# Substitutions in a nanobody against an archaeal Roadblock/LAMTOR2 domain-containing protein

The target is a Roadblock/LAMTOR2 domain-containing protein from Archaea: MSSNFDYIVQQLQAKNPNVTAVAILTLDGQVMYQTDNWNVVPDAPNLISAWREKQPAILVQGIKYSTLSATDERLVATNVSGMGHIIMATARYRALLMAYVTPQGDTQGSYVDVSRAAAQLGAML

The starting nanobody, numbered sequentially along its chain, is: QVQLVESGGGLVQPGRSLRLSCAASGYTLSKGGVAWYRQAPGKQRELVASILPNGGTSYADSVKGRFTISRDNGKNTVYLQMNSLKPEDTAVYYCNVLGSSYWGQGTQVTVSS

The predicted pose of the binder on its target:
Amino acid sequence: MSSNFDYIVQQLQAKNPNVTAVAILTLDGQVMYQTDNWNVVPDAPNLISAWREKQPAILVQGIKYSTLSATDERLVATNVSGMGHIIMATARYRALLMAYVTPQGDTQGSYVDVSRAAAQLGAML
Amino acid sequence: QVQLVESGGGLVQPGRSLRLSCAASGYTLSKGGVAWYRQAPGKQRELVASILPNGGTSYADSVKGRFTISRDNGKNTVYLQMNSLKPEDTAVYYCNVLGSSYWGQGTQVTVSS
Repeated sequence: MSSNFDYIVQQLQAKNPNVTAVAILTLDGQVMYQTDNWNVVPDAPNLISAWREKQPAILVQGIKYSTLSATDERLVATNVSGMGHIIMATARYRALLMAYVTPQGDTQGSYVDVSRAAAQLGAML
Repeated sequence: QVQLVESGGGLVQPGRSLRLSCAASGYTLSKGGVAWYRQAPGKQRELVASILPNGGTSYADSVKGRFTISRDNGKNTVYLQMNSLKPEDTAVYYCNVLGSSYWGQGTQVTVSS
């Protein structure tokens, strides 16, 4: 049977087909979950630092994403060469849900979908 | 280890067709988004077409109606059917697992009279 993480991620991806990779990070840089089409374990400590510091860019699997918006609750970043977007949303400050969104995906609409999934994750943590 | 191998490029006359293939090993292509990008000399790499895990497709405006992306899960291969080729389609074509640093080494397409 799927884990509770699998269920939340499957619902997110069903709602938004442009969310093609997802990870769940602890705030100390551990990966609790990742879809099998990326490996963000090496990136996770720097991703948490970028989140906390609201850095102007993040690096995921060697691809640079320039930050469009960063708050205490979210980070939205895009690759300026059309390789897609990264959205992070907090799960009640207990974890971060991070999603890759394809270049054709809508960042504002995708943030809403990712944020709702992060709230569901936070309710079960 | 993930490997992507493009094939099917060549020199063709305008109006002709080519079919590109992207075969993967070490990764199941149906589990992620796969895209074709192209890069002409002196230009930035641009997205041409993509196919999502659910089968949804998207195309650049410059190729809509002429190019078709498809996936054969049994062969773990993604294709780009390129019809009605134009000189401006001349480029190196790359496949990529979207969101990753995994790229093939590219296949050259040259459309010239």

All structures and outcomes here come from prediction rather than measurement, so real binding may differ.

1. The first design makes S50W in CDR2 of the starting nanobody, where the serine only grazes target Q104. It ranks far lower than the start, which remains the current lead. The tryptophan lies against target P103 and Q104, while binder L52 reaches target T102 and binder S101 hydrogen-bonds to target Q61. These added contacts do not explain the drop, though a bulky ring may be a poor partner for the glutamine's polar amide.

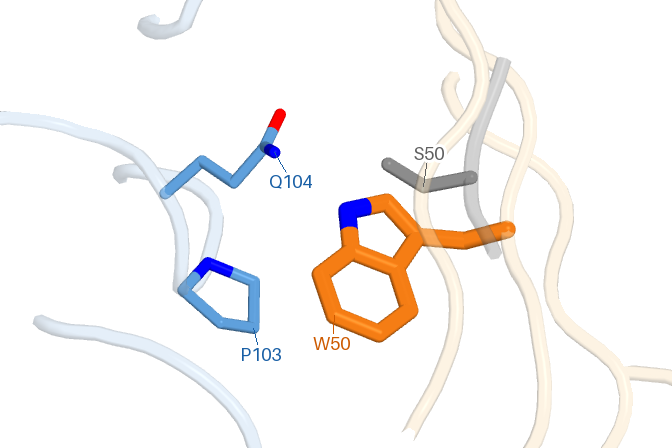
S50W beside target P103 and Q104, with the old side chain in gray, the new one in orange and target residues in blue. In every panel, a dashed line is a polar contact in that particular model; the text counts only contacts that most of the models share.

2. In CDR3, G99V adds a side chain to a glycine that lightly touches target W38, Q61, I63, Y65 and Y100. The design is predicted to bind much worse. Valine packs against target W38 and Y100, and its backbone hydrogen-bonds to target Q61. That looks reasonable, so the cost may lie in fitting a branched residue into close surroundings, or in losing a backbone conformation that favors glycine.

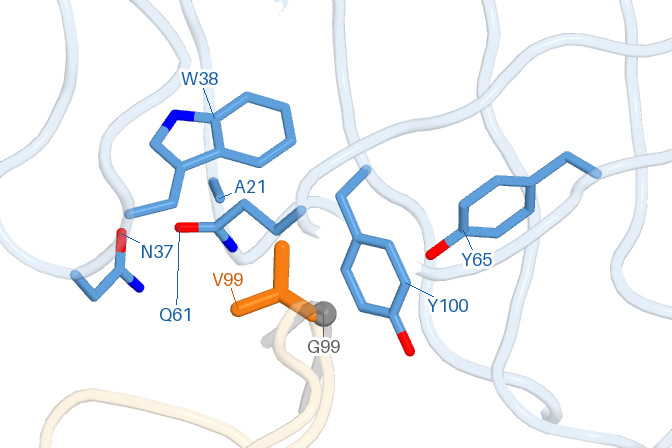
G99V among target A21, N37, W38, Q61, Y65 and Y100.

3. P53S replaces the CDR2 proline that rests on T20, in a strand of the target. This substitution is predicted to be very damaging. The nanobody can no longer be placed reliably, so there are no new contacts to read. Proline probably supplies both a small nonpolar surface and a restraint on the loop, and serine offers neither.

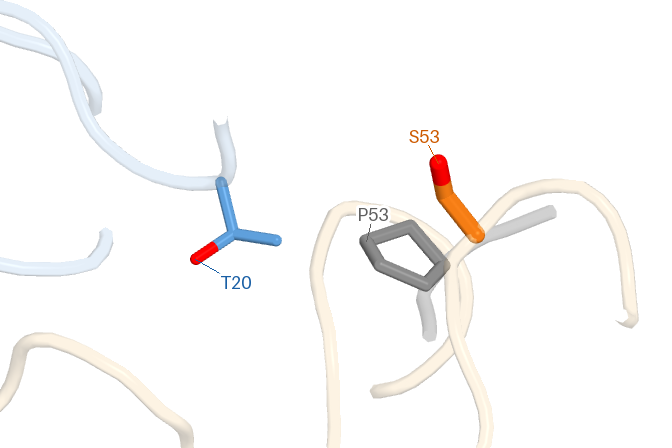
P53S next to target T20.

4. Binder Y27, in CDR1, lies against N37 in a target loop, and Y27G removes its whole side chain. The result is a much poorer predicted binder, with an uncertain position on the target. An aromatic ring makes a good flat surface for an asparagine amide, and glycine likely gives up that packing while also loosening CDR1.

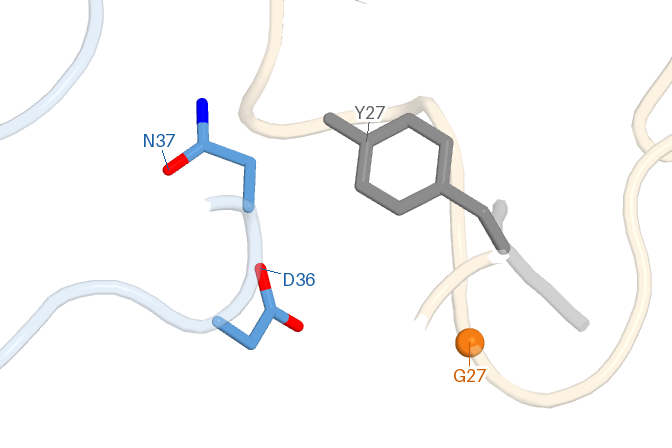
Y27G with target D36 and N37.

5. Y27D puts a short, acidic side chain in place of the same ring on target N37. This design ranks lower than the current lead. The aspartate finds no consistent partner, although binder L52 picks up target T102 and the backbone of binder G99 hydrogen-bonds to target Q61. Lost ring packing is the simplest reading, and a negative charge may also be unwelcome near target D36.

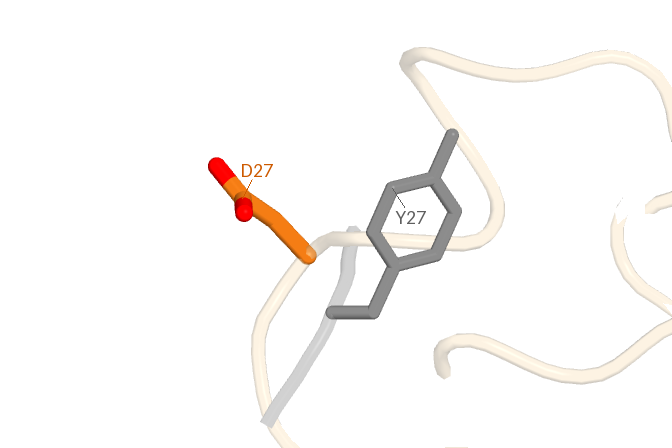
Y27D, with the old binder laid onto the new pose and no target residue close enough to be drawn.

6. Back in CDR3, S101G trims a serine that just brushes target Q61 and I63. The design is predicted to bind worse. Glycine keeps only a faint touch on Q61. So small a change in contacts says little about the cause, but a more flexible loop or the missing hydroxyl could contribute.

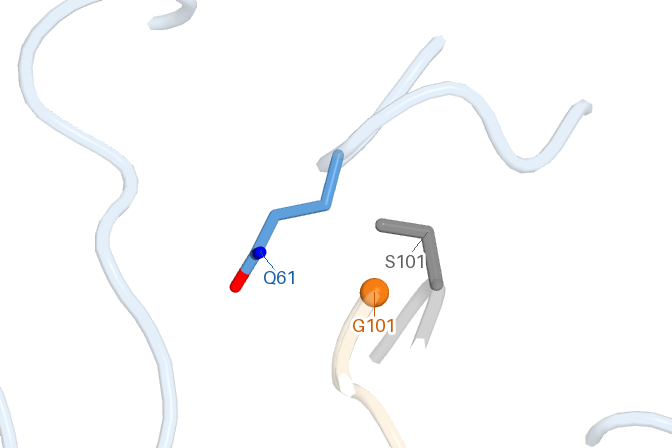
S101G beside target Q61.

7. With Y27N, a neutral amide replaces the CDR1 tyrosine that covers target N37. It ranks far lower. The asparagine makes no lasting target contact, even as binder S101 gains a hydrogen bond to the backbone of target Q61 and packing against target I63. Since glycine, aspartate and asparagine all fall short, the missing ring is a likelier common cause than charge.

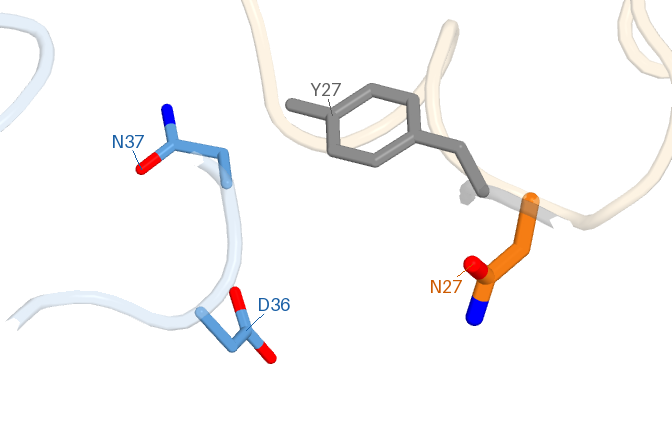
Y27N with target D36 and N37.

8. G99D brings a carboxylate to the CDR3 glycine that skims target W38, Q61, I63, Y65 and Y100. The substitution is predicted to be severely damaging, and no dependable arrangement of the complex emerges. Stripping water from a charge among these largely aromatic and aliphatic neighbors would be costly. Taken with the valine result, this suggests that the site has little tolerance for a side chain.

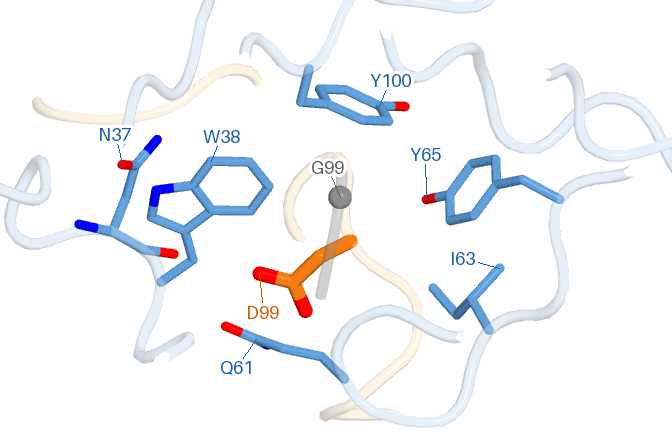
G99D laid onto the earlier design's pose, among target N37, W38, Q61, I63, Y65 and Y100.

9. S50A removes only the hydroxyl from the CDR2 serine at the edge of target Q104. This is a far poorer predicted binder than the current lead. Its docking is too uncertain to interpret, and the serine's slight contact hardly accounts for so large an effect. With tryptophan also disfavored, polarity may matter here as well as size.

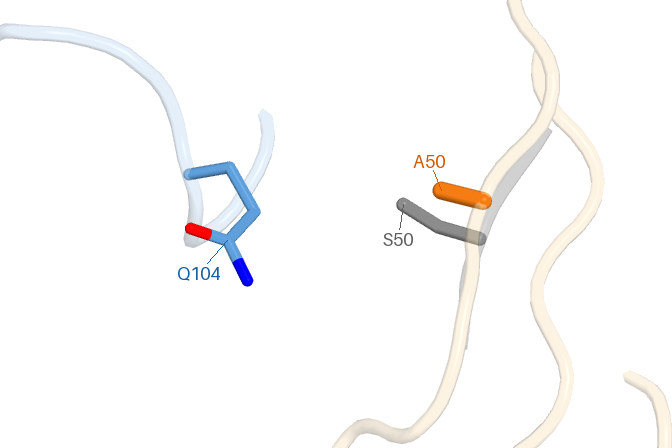
S50A next to target Q104.

10. S50N exchanges that serine, with its marginal touch on target Q104, for a somewhat longer amide. The design ranks higher and becomes the current lead. N50 hydrogen-bonds to target Q104, and over in CDR3, binder S100 settles against target W38 and binder S101 against target Q61. Asparagine appears to have the reach to pair with the glutamine while staying compact and polar.

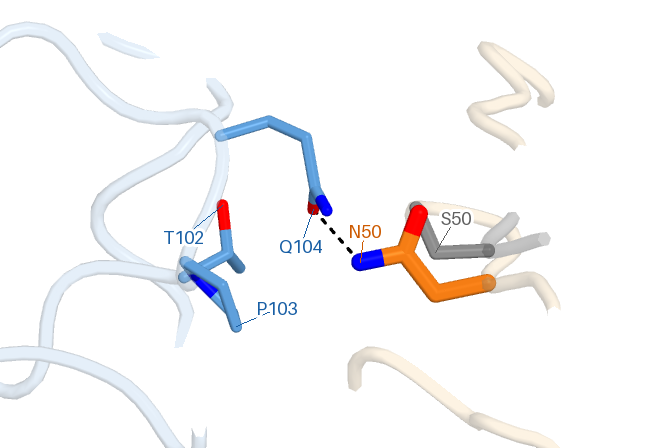
S50N with target T102, P103 and Q104.

11. On the lead that now carries S50N, K31L replaces a CDR1 lysine that forms a salt bridge with target D36. The design is predicted to bind much worse. Leucine scarcely reaches target D36 and N37, and binder Y27, Y37 and S100 lose their packing on target D36, M83 and W38, respectively. New hydrogen bonds to target G82 and Q61 and packing on target Q104 do not compensate. The charge pair probably helps seat the wider interface.

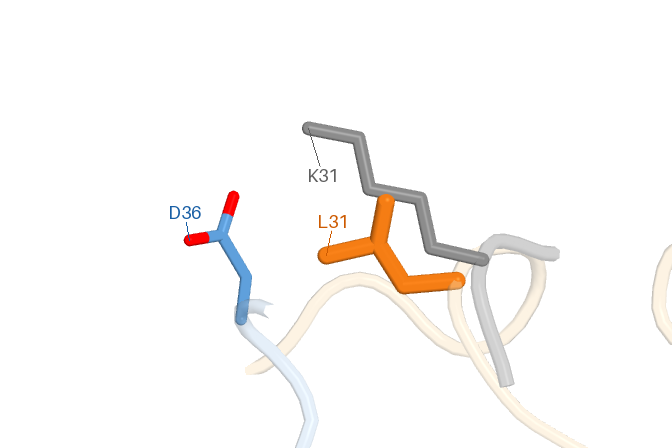
K31L beside target D36.

12. In CDR3, L98M changes a leucine that sits against target Y100 and T102. The substitution is predicted to be advantageous, and it joins S50N in the current lead. Methionine keeps both contacts and extends to target P103. Its longer, unbranched side chain can presumably follow this surface further while preserving the hydrophobic character of the position.

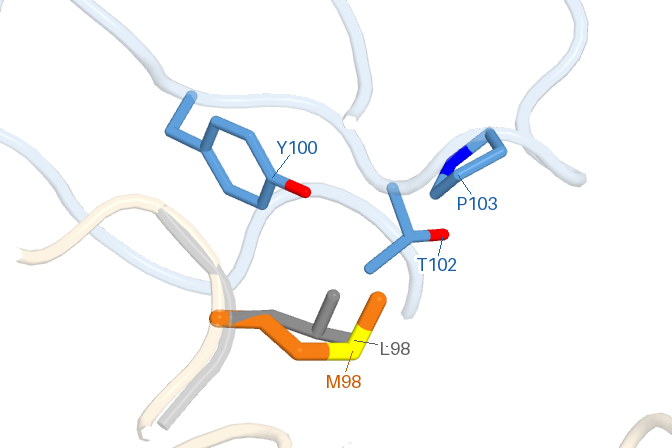
L98M against target Y100, T102 and P103.

13. K31S puts a small polar residue in place of the CDR1 lysine paired with target D36. It ranks far below the current lead, and the prediction does not settle on a trustworthy complex. Serine has neither the length nor the charge of lysine, so polarity alone seems unable to stand in for the salt bridge.

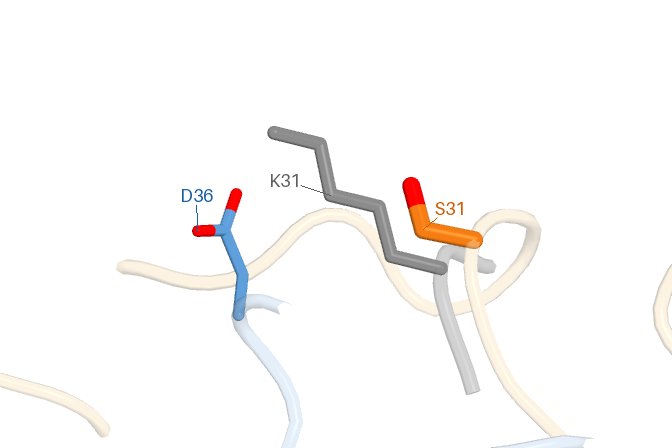
K31S next to target D36.

14. In the current lead, binder S101 packs against target Q61 and hydrogen-bonds to it through its own backbone. The substitution S101H is predicted to be tolerated, ranking about level, and the lead keeps its serine. Histidine also packs and hydrogen-bonds with Q61, while binder Y102 loses contact with target W38. This looks like an even trade, with either polar side chain able to serve beside the glutamine.

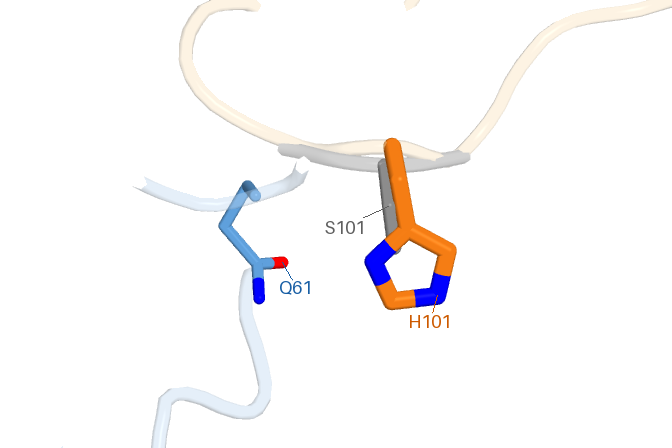
S101H with target Q61.

15. K31P introduces proline into CDR1 at the salt bridge to target D36. The design is a much poorer predicted binder and has no reliable placement on the target. Proline may distort the loop, but leucine and serine fare badly too, which points to the lost positive charge as the shared problem.

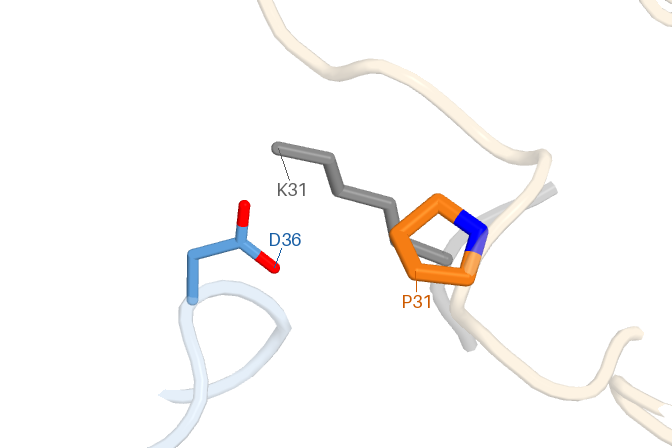
K31P beside target D36.

16. At the start of CDR3, V97N turns a valine that leans on target N37 into a polar residue of similar size. This is predicted to be highly damaging. The asparagine only just meets N37, binder Y102 comes away from target W38, and the hydrogen bond between binder S101 and target Q61 switches from the binder's backbone to the target's. Valine's nonpolar, branched shape probably helps hold CDR3 against this target loop.

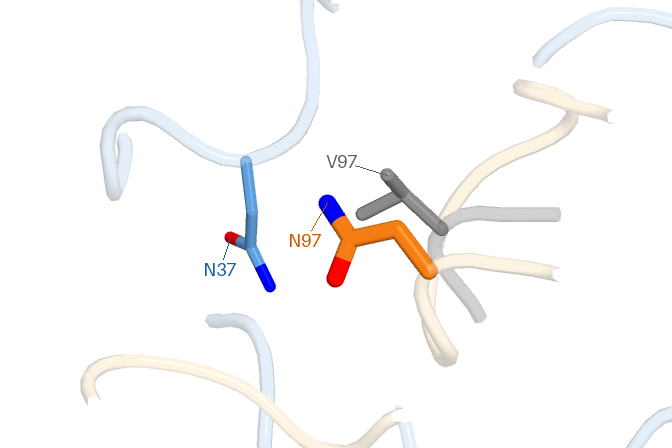
V97N next to target N37.

17. N50L swaps the CDR2 asparagine that hydrogen-bonds to target Q104 for a hydrocarbon of much the same shape. The design ranks far lower. Leucine still touches Q104 but cannot hydrogen-bond through its side chain, and binder V97 and Y102 lose their packing on target N37 and W38, respectively. The close match in size argues that the amide's chemistry is what counts.

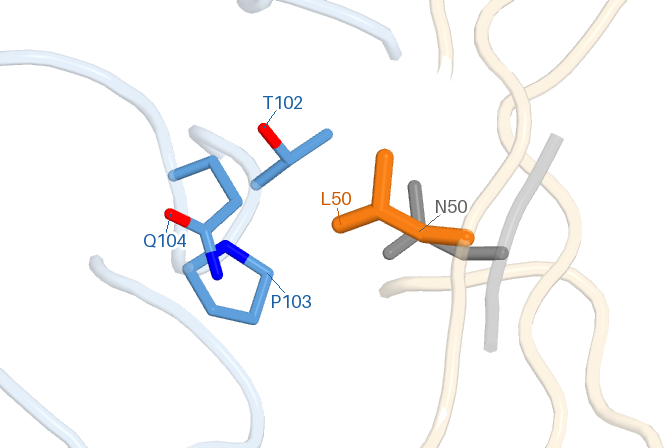
N50L with target T102, P103 and Q104.

18. N50R places a long, positively charged side chain where the asparagine pairs with target Q104. The nanobody is predicted to bind much worse. It shifts on the target, and the arginine holds no stable contact. Binder L47 leaves target P103, binder S58 loses its hydrogen bond to target Q104, and binder S101 stops packing on target Q61. Arginine can donate hydrogen bonds, but it is probably too long to do so in this space.

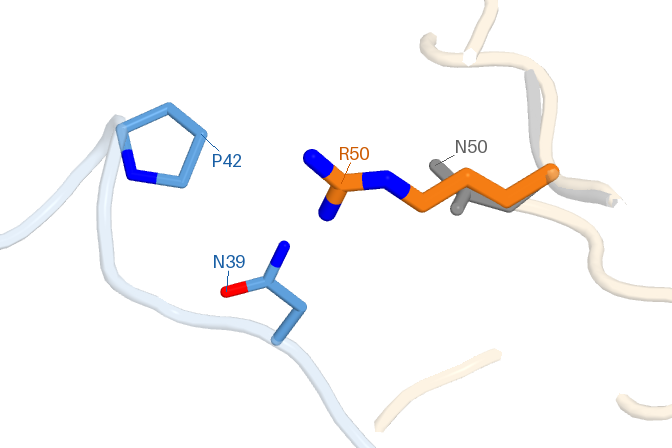
N50R, with the old binder laid onto the new pose and target N39 and P42 drawn.

The best design overall carries S50N/L98M, ranks far higher than the start and has a confidently predicted interface: QVQLVESGGGLVQPGRSLRLSCAASGYTLSKGGVAWYRQAPGKQRELVANILPNGGTSYADSVKGRFTISRDNGKNTVYLQMNSLKPEDTAVYYCNVMGSSYWGQGTQVTVSS

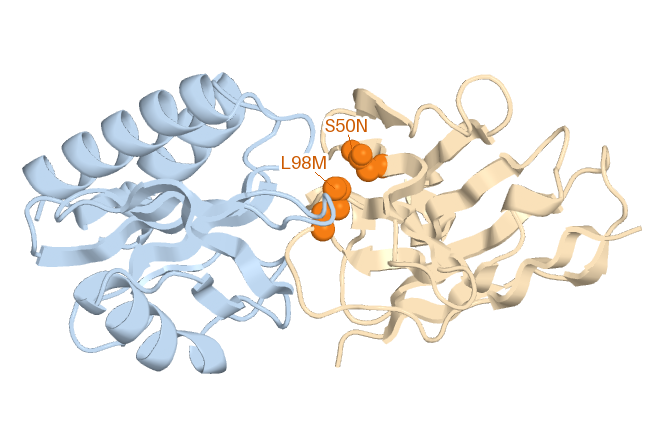
The whole final complex, with the target in pale blue, the binder in pale orange and the S50N/L98M side chains as orange spheres.

Along the target stretch from Y100 to Q104, the predictions favor a flexible hydrophobic residue at binder position 98 and a compact, neutral hydrogen-bonding residue at 50. Methionine and asparagine are the best of those tried, while nonpolar or long side chains at 50 are strongly disfavored. Binder L47, L52 and S58 also contact this stretch, and framework Y37 and W103 pack against target M83, though none of these five is tested by substitution.

At the target loop of D36, N37 and W38, the predictions favor lysine at binder position 31 for the salt bridge, the tyrosine ring at 27 and nonpolar valine at 97, with binder S100 and Y102 adding packing. Elsewhere on the binder, they prefer proline at 53 against target T20, glycine at 99, and a polar residue such as serine or histidine at 101 beside target Q61. The changes to avoid are removing the charge at 31 or the ring at 27, making 53 or 97 polar, filling the space at 99 and reducing 101 to glycine. Extra contacts alone do not make a better predicted binder: the gains here come from modest extensions that keep a position's polar or hydrophobic character.